The target is the UPF0235 protein F6A13_01600 from Acidithiobacillus.

Target sequence: MTSSETRPPYLRADGDDLYVRVHVQPGAKIDAIGGCHGDALKIRLRARPVDGAANTALSALLCATLRLKRQQITLVQGESARDKVLRISAAPTHVQTQLRKYAESAHSPALDREDR

Starting nanobody, numbered sequentially along its chain: QVQLVESGGGMVQPGGSLRLSCAASGFTSRTLQMSWVRRAPGKGPEWVSDIRLIFGDIYYADSVKGRFTISRDNAKNTLYLQMNSLKPEDTALYYCVKKELYGGREYVSWGQGTQVTVSS

The two are predicted to dock like this:
Amino acid sequence: MTSSETRPPYLRADGDDLYVRVHVQPGAKIDAIGGCHGDALKIRLRARPVDGAANTALSALLCATLRLKRQQITLVQGESARDKVLRISAAPTHVQTQLRKYAESAHSPALDREDR
Amino acid sequence: QVQLVESGGGMVQPGGSLRLSCAASGFTSRTLQMSWVRRAPGKGPEWVSDIRLIFGDIYYADSVKGRFTISRDNAKNTLYLQMNSLKPEDTALYYCVKKELYGGREYVSWGQGTQVTVSS
């Protein structure tokens, strides 16, 4: 049974909307989407964990990476927490595939992250 | 306009059981979370249990774990709290609470509460 045919723990579709469970690591050396932290998609951000800076950086990273407009992304849970739920409105049909690829990127035993 | 109506409260002996219901009526926007909160005599509100509806996560206060079970009938927009092994310290007014997202903003609605009294 392949993971592409089961509902991933970090992803829920509801009509045209997509909900994503993420775990944010602020203060990292790079901005990156990759791997999972428990049931959440792991996201590293250089932004400090203060006054919504991480939330702004999270939204910007997702827009750039998934080619979304800013109004498509809403933080619906976890405004002050590292574990967050985002809503992506009118999500393009291939966004789920892209997110699954990012979730799987940290499972390679030969892949080491470079310091940036 | 959303209305929340709790029912199922009453008097019960220690060790007894009750099932609370919370019926939601009216047009609802995107529901993020439903909760049970209780207020004992002379005390402030105490969170009891949450159900978070996007991913289905369920949480309990330590004081009720293993004794209380939260559930929801999605088709009927009804929240339940099954309360077993009731203790006198569970005596309280129990409120249903609903958190919704509308226009990017969170809105919280409270019911009127249903009384639970546990005494011998």

All structures and outcomes here come from computation, not from experiment.

## Candidate 1

F55K, in the binder's CDR2, is predicted to weaken binding relative to the parent, here the starting nanobody. An aromatic ring gives way to a flexible, positively charged chain. Neither version docks reliably, so no particular contact explains the loss.

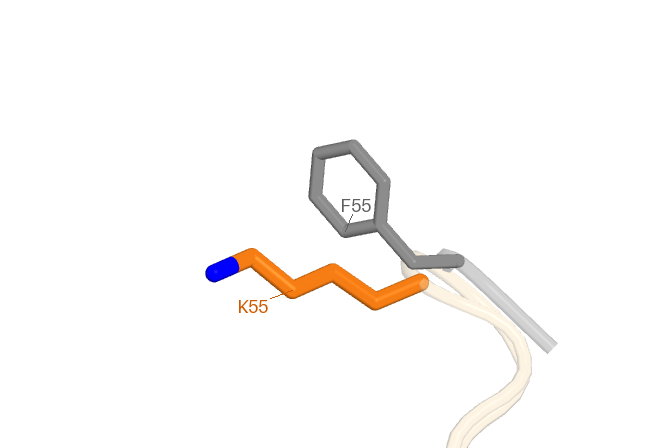
F55K, with the old binder overlaid on the new pose, the old side chain gray and the new orange; target residues, blue elsewhere, are too distant to draw. In every panel, a dashed line is a polar contact in that particular model; the text follows the consensus of the predictions, so the two can differ.

## Candidate 2

R30D/R52V is a poorer predicted binder than the parent. It reverses a charge in CDR1 and replaces a long CDR2 cation with a small hydrophobic group. Without a trustworthy pose, the cause remains open.

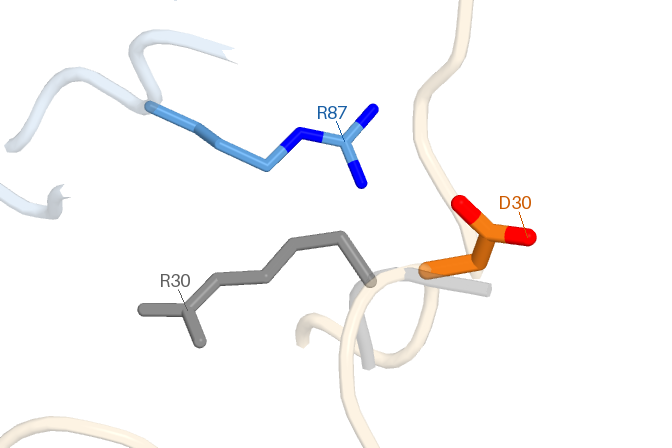
R30D and target R87, with the old binder overlaid on the new pose.

## Candidate 3

F55L is predicted to weaken binding. Leucine keeps this CDR2 position hydrophobic but lacks the flat ring. Taken with F55K, this suggests that phenylalanine's shape matters, although the docking is too uncertain to show why.

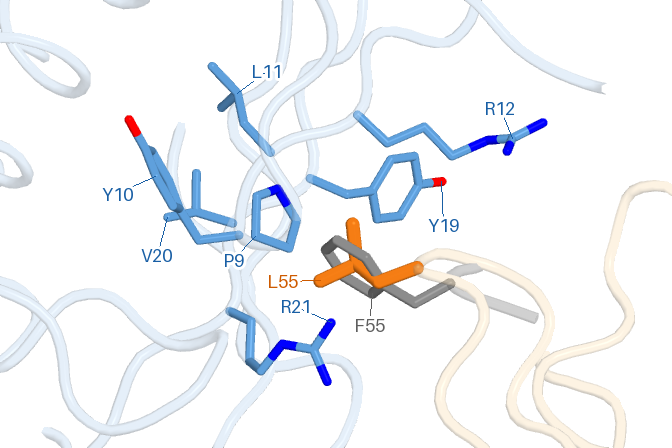
F55L with target P9 to R12 and Y19 to R21.

## Candidate 4

R30F/L32I/F55H gives a poorer predicted binder. CDR1 trades a charge for a ring and leucine for its isomer, while CDR2 receives a smaller, more polar ring. The pose is unresolved, and the three effects cannot be separated.

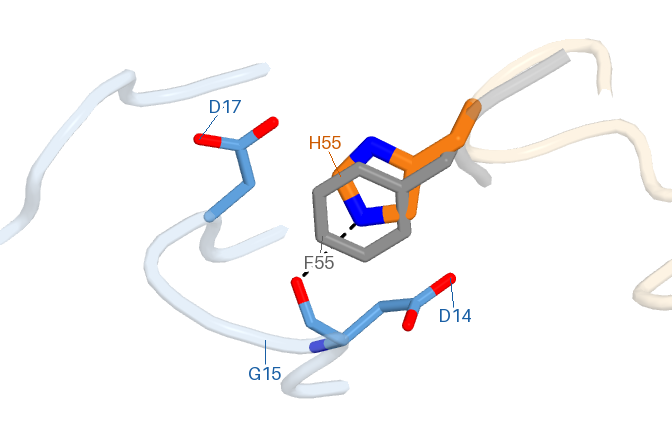
F55H and target D14, G15 and D17, with the old binder overlaid on the new pose.

## Candidate 5

D57N/Y102R is predicted to weaken binding. Neutralizing a CDR2 acid and adding arginine to CDR3 both make the binder more positive, but no dependable contacts link that shift to the result.

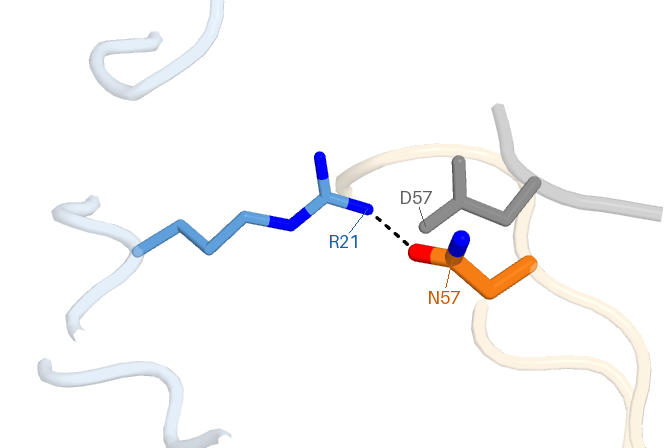
D57N with target R21.

## Candidate 6

With F55E/D57Y, the nanobody is a poorer predicted binder. CDR2 still carries an acid and an aromatic ring, now in the opposite order. Their placement may matter, though the binding mode stays undefined.

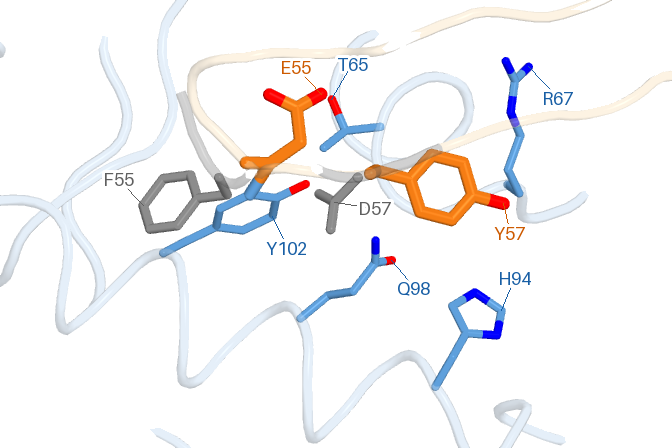
F55E/D57Y and target T65, R67, H94, Q98 and Y102, with the old binder overlaid on the new pose.

## Candidate 7

R52Q/D57Y is predicted to weaken binding. Two opposite charges in CDR2 become a neutral amide and a bulky phenol, and no convincing pose emerges to explain the effect.

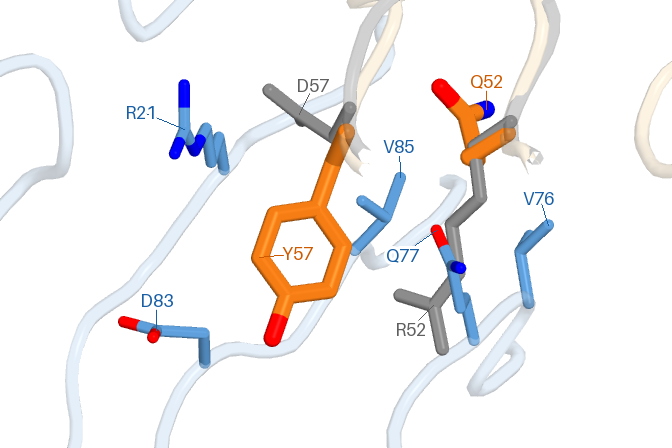
R52Q/D57Y and target R21, V76, Q77, D83 and V85, with the old binder overlaid on the new pose.

## Candidate 8

R30H/L32W/D57Y is a poorer predicted binder, so the starting nanobody remains the parent. Adding rings to CDR1 and CDR2 leaves the docking unsettled. D57Y recurs in three poorer candidates, but always with other mutations, so its own effect is unknown.

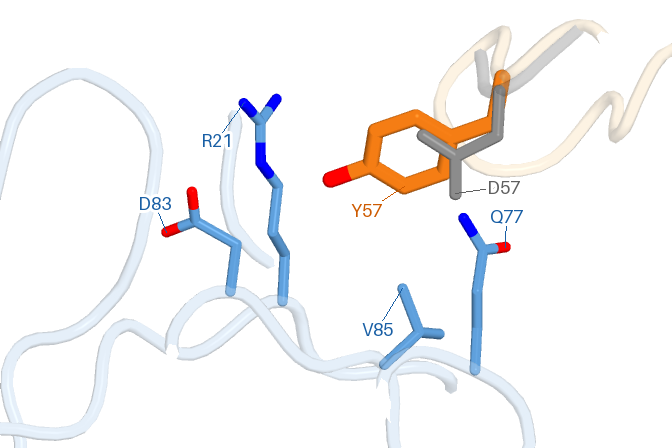
D57Y and target R21, Q77, D83 and V85, with the old binder overlaid on the new pose.

## Candidate 9

Q33K/G104N is predicted to strengthen binding and becomes the parent. The nanobody now adopts a pose that can be interpreted. In CDR3, where glycine offered no side chain, N104 hydrogen-bonds to target T74. K33, in CDR1, makes no consistent target contact. The new bond may help seat the binder, but neither mutation is tested alone.

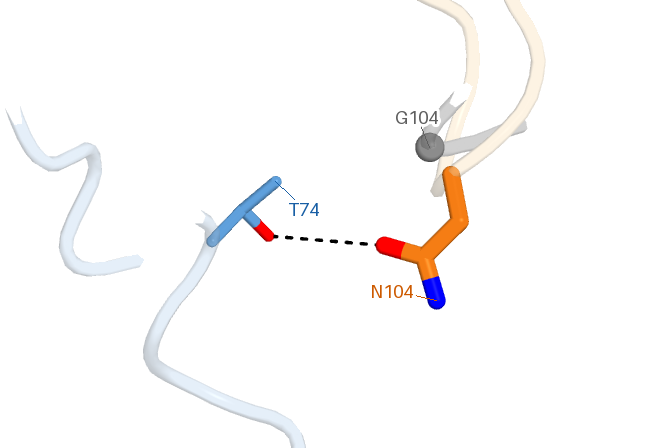
G104N with target T74.

## Candidate 10

R52K/D57S is a poorer predicted binder than the new parent. In the parent's CDR2, R52 rests against target Q77 and hydrogen-bonds to it, while D57 forms a salt bridge with target R21. Lysine keeps the charge but lacks arginine's flat, multi-donor head, and serine cannot form a salt bridge. Either loss could explain why the pose becomes uncertain.

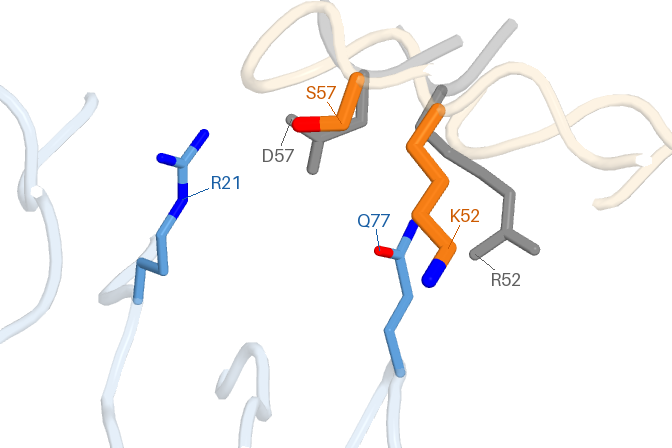
R52K/D57S with target R21 and Q77.

## Candidate 11

I54E/Y59H/G103L is predicted to weaken binding greatly, and the defined pose disappears. In the parent's CDR2, I54 lies against target R12 and Y19, and Y59 grazes target Q77. G103, in CDR3, hydrogen-bonds through its backbone to target R87. Glutamate may suit that packing site poorly despite the nearby arginine, and leucine may restrict a backbone shape that glycine allows.

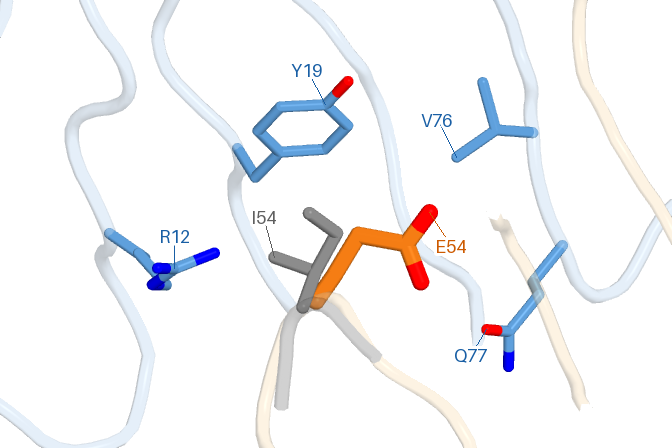
I54E with target R12, Y19, V76 and Q77.

## Candidate 12

D57N/N104G is a far poorer predicted binder, with no reliable pose. Asparagine keeps roughly the shape of D57 but removes the charge that pairs with target R21. Restoring glycine strips the side chain from N104, the partner of target T74. Disturbing polar contacts in two loops at once plausibly explains the large drop.

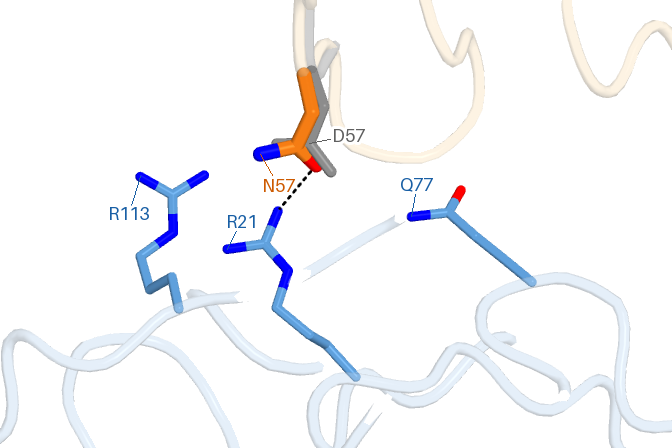
D57N with target R21, Q77 and R113.

## Candidate 13

D57T/L101I is predicted to weaken binding sharply. Threonine cannot replace the salt bridge to target R21, and the docking is again uncertain. The parent's L101, in CDR3, only brushes target T74, V76 and R87. The missing acid is the likelier cause, since every candidate that replaces D57 has fared worse, though none isolates it.

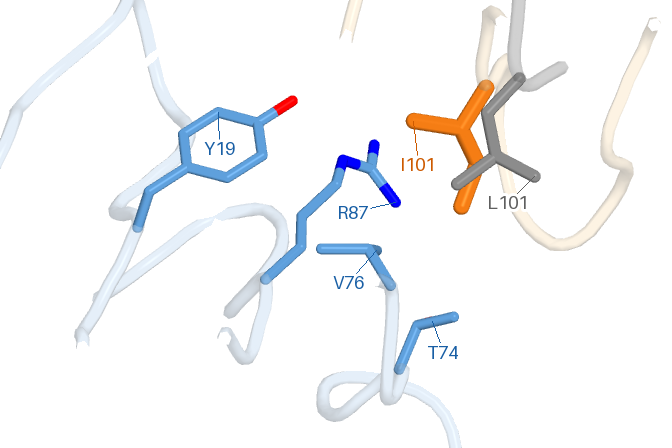
L101I with target Y19, T74, V76 and R87.

## Candidate 14

I54L makes a poorer predicted binder. Isoleucine nestles against target R12 and Y19, whereas the leucine variant finds no clear pose. The two side chains share size and hydrophobicity but branch at different carbons, so this site appears sensitive to shape.

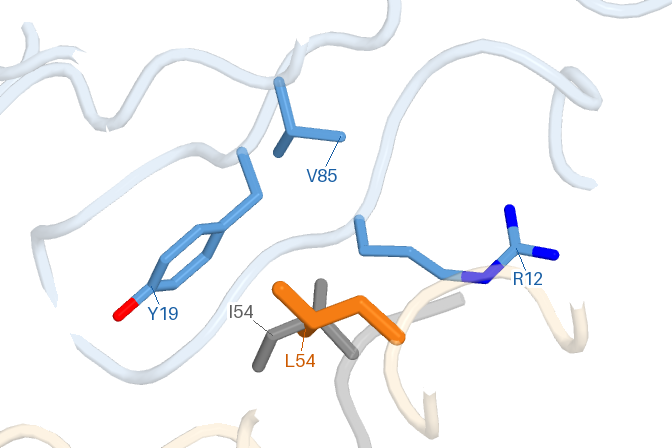
I54L with target R12, Y19 and V85.

## Candidate 15

Y102R/V108G leaves predicted binding about the same and is not kept. Neither CDR3 position engages the target consistently before or after, which may explain the tolerance. Elsewhere, binder N104 gains a hydrogen bond to target R87, while the backbone of binder S29 loses one to target Y19.

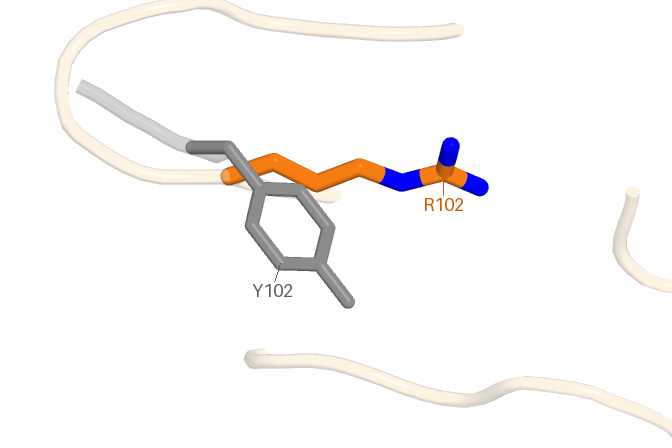
Y102R, with no target residue near enough to draw.

## Candidate 16

With S29V/Y59Q/L101D, predicted binding is essentially unchanged, and the parent stays. D101 turns leucine's glancing contacts into a hydrogen bond to target Y19 and packing and a salt bridge with target R87. Binder R30 also gains salt bridges to target D14 and D17 and leans on Y19.

However, V29 in CDR1 gives up serine's contacts with target D14 and Y19, Q59 loses the light touch on target Q77, and N104 loses its bond to target T74. The gains and losses appear to cancel: new salt bridges need not improve the interface as a whole.

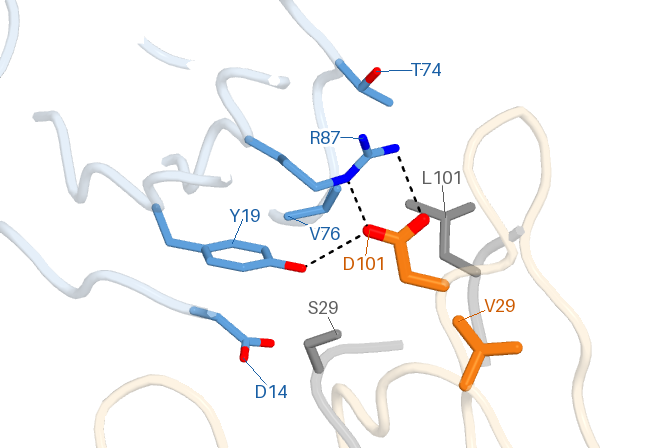
L101D and S29V with target D14, Y19, T74, V76 and R87.

## Candidate 17

E106Q is predicted to strengthen binding and joins Q33K/G104N in the parent. The CDR3 glutamate has no lasting target contact, whereas glutamine hydrogen-bonds to the backbone of target L75. An amide can donate a hydrogen bond and a carboxylate cannot, which may explain the benefit.

Other contacts shift too. Binder R30 forms a salt bridge with target D14, binder S29 loses its hydrogen bonds to D14 and Y19, and binder N104 switches from target T74 to R87.

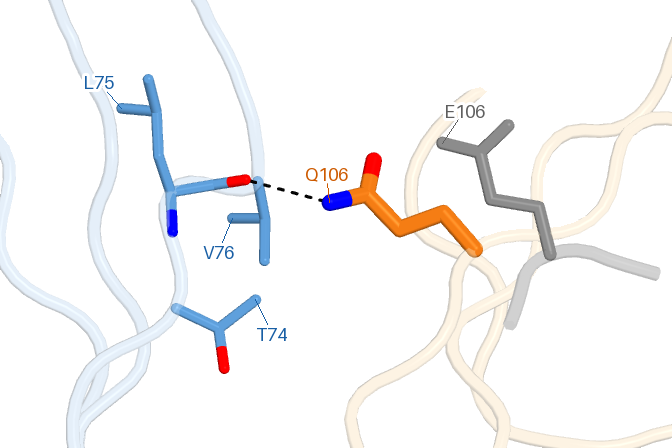
E106Q with target T74, L75 and V76.

## Candidate 18

R52G/K99L/V108Y is a far better predicted binder and is carried forward. In CDR2, R52 presses against target Q77, which G52 hardly reaches. In CDR3, L99 loses lysine's faint contact with target V76, and position 108 has no stable partner before or after.

The gains arise at other binder residues: L32 settles against target Y19, K33 hydrogen-bonds to the backbone of target V76, and D50 hydrogen-bonds to target Q77. Meanwhile, binder L101, G103 and Q106 lose their respective contacts with target V76, R87 and L75. Removing the bulky arginine may let its neighbors approach the target, but the CDR3 mutations could also reshape their loop, so the credit belongs to the set.

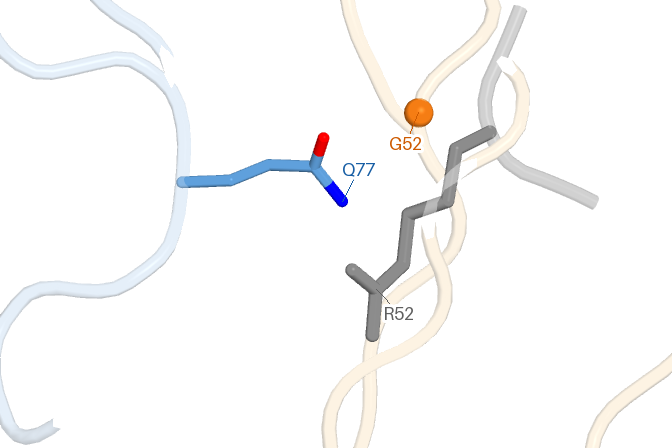
R52G with target Q77.

## The resulting design

Candidate 18 is the best overall, carrying Q33K/R52G/K99L/G104N/E106Q/V108Y. It is a far better predicted binder than the starting nanobody, and its interface is modelled with moderate confidence.

Final sequence: QVQLVESGGGMVQPGGSLRLSCAASGFTSRTLKMSWVRRAPGKGPEWVSDIGLIFGDIYYADSVKGRFTISRDNAKNTLYLQMNSLKPEDTALYYCVKLELYGNRQYYSWGQGTQVTVSS

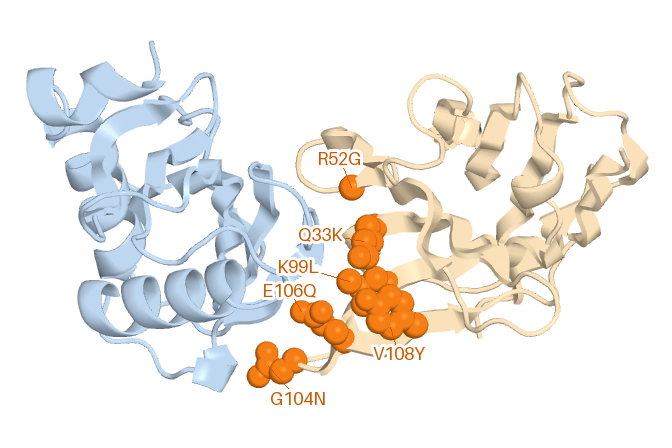
The final complex, with the target pale blue, the binder pale orange and side chains that differ from the start as orange spheres.

The predictions favor a binder that covers the target's strands with hydrophobic side chains of specific shape. In CDR2, F55 spreads over target Y10 to R12, Y19 to R21 and V85, and its backbone hydrogen-bonds to R21. Beta-branched I54 fits against target R12 and Y19. Aromatic Y59 lies along target Q77, G78, A81 and D83 and bonds to the D83 backbone, while L32 in CDR1 covers target Y19 and V76.

Around these, the predictions favor well-placed polar groups. An acid at binder position 57 pairs with target R21, while binder D50 and the D57 backbone hydrogen-bond to target Q77. The long donor K33 reaches the target's V76 backbone. CDR3 gathers around target R87 through L101 packing and hydrogen bonds from the N104 backbone and the neutral Q106, which also lies against target T74. Glycine at 52 is favored in combination with L99 and Y108, whereas candidates with valine, glutamine or lysine there fare worse.

The changes to avoid, by these predictions, are replacing F55, altering I54 even conservatively, restoring the acid at 106 and, on the evidence of combined mutations, removing the acid at 57.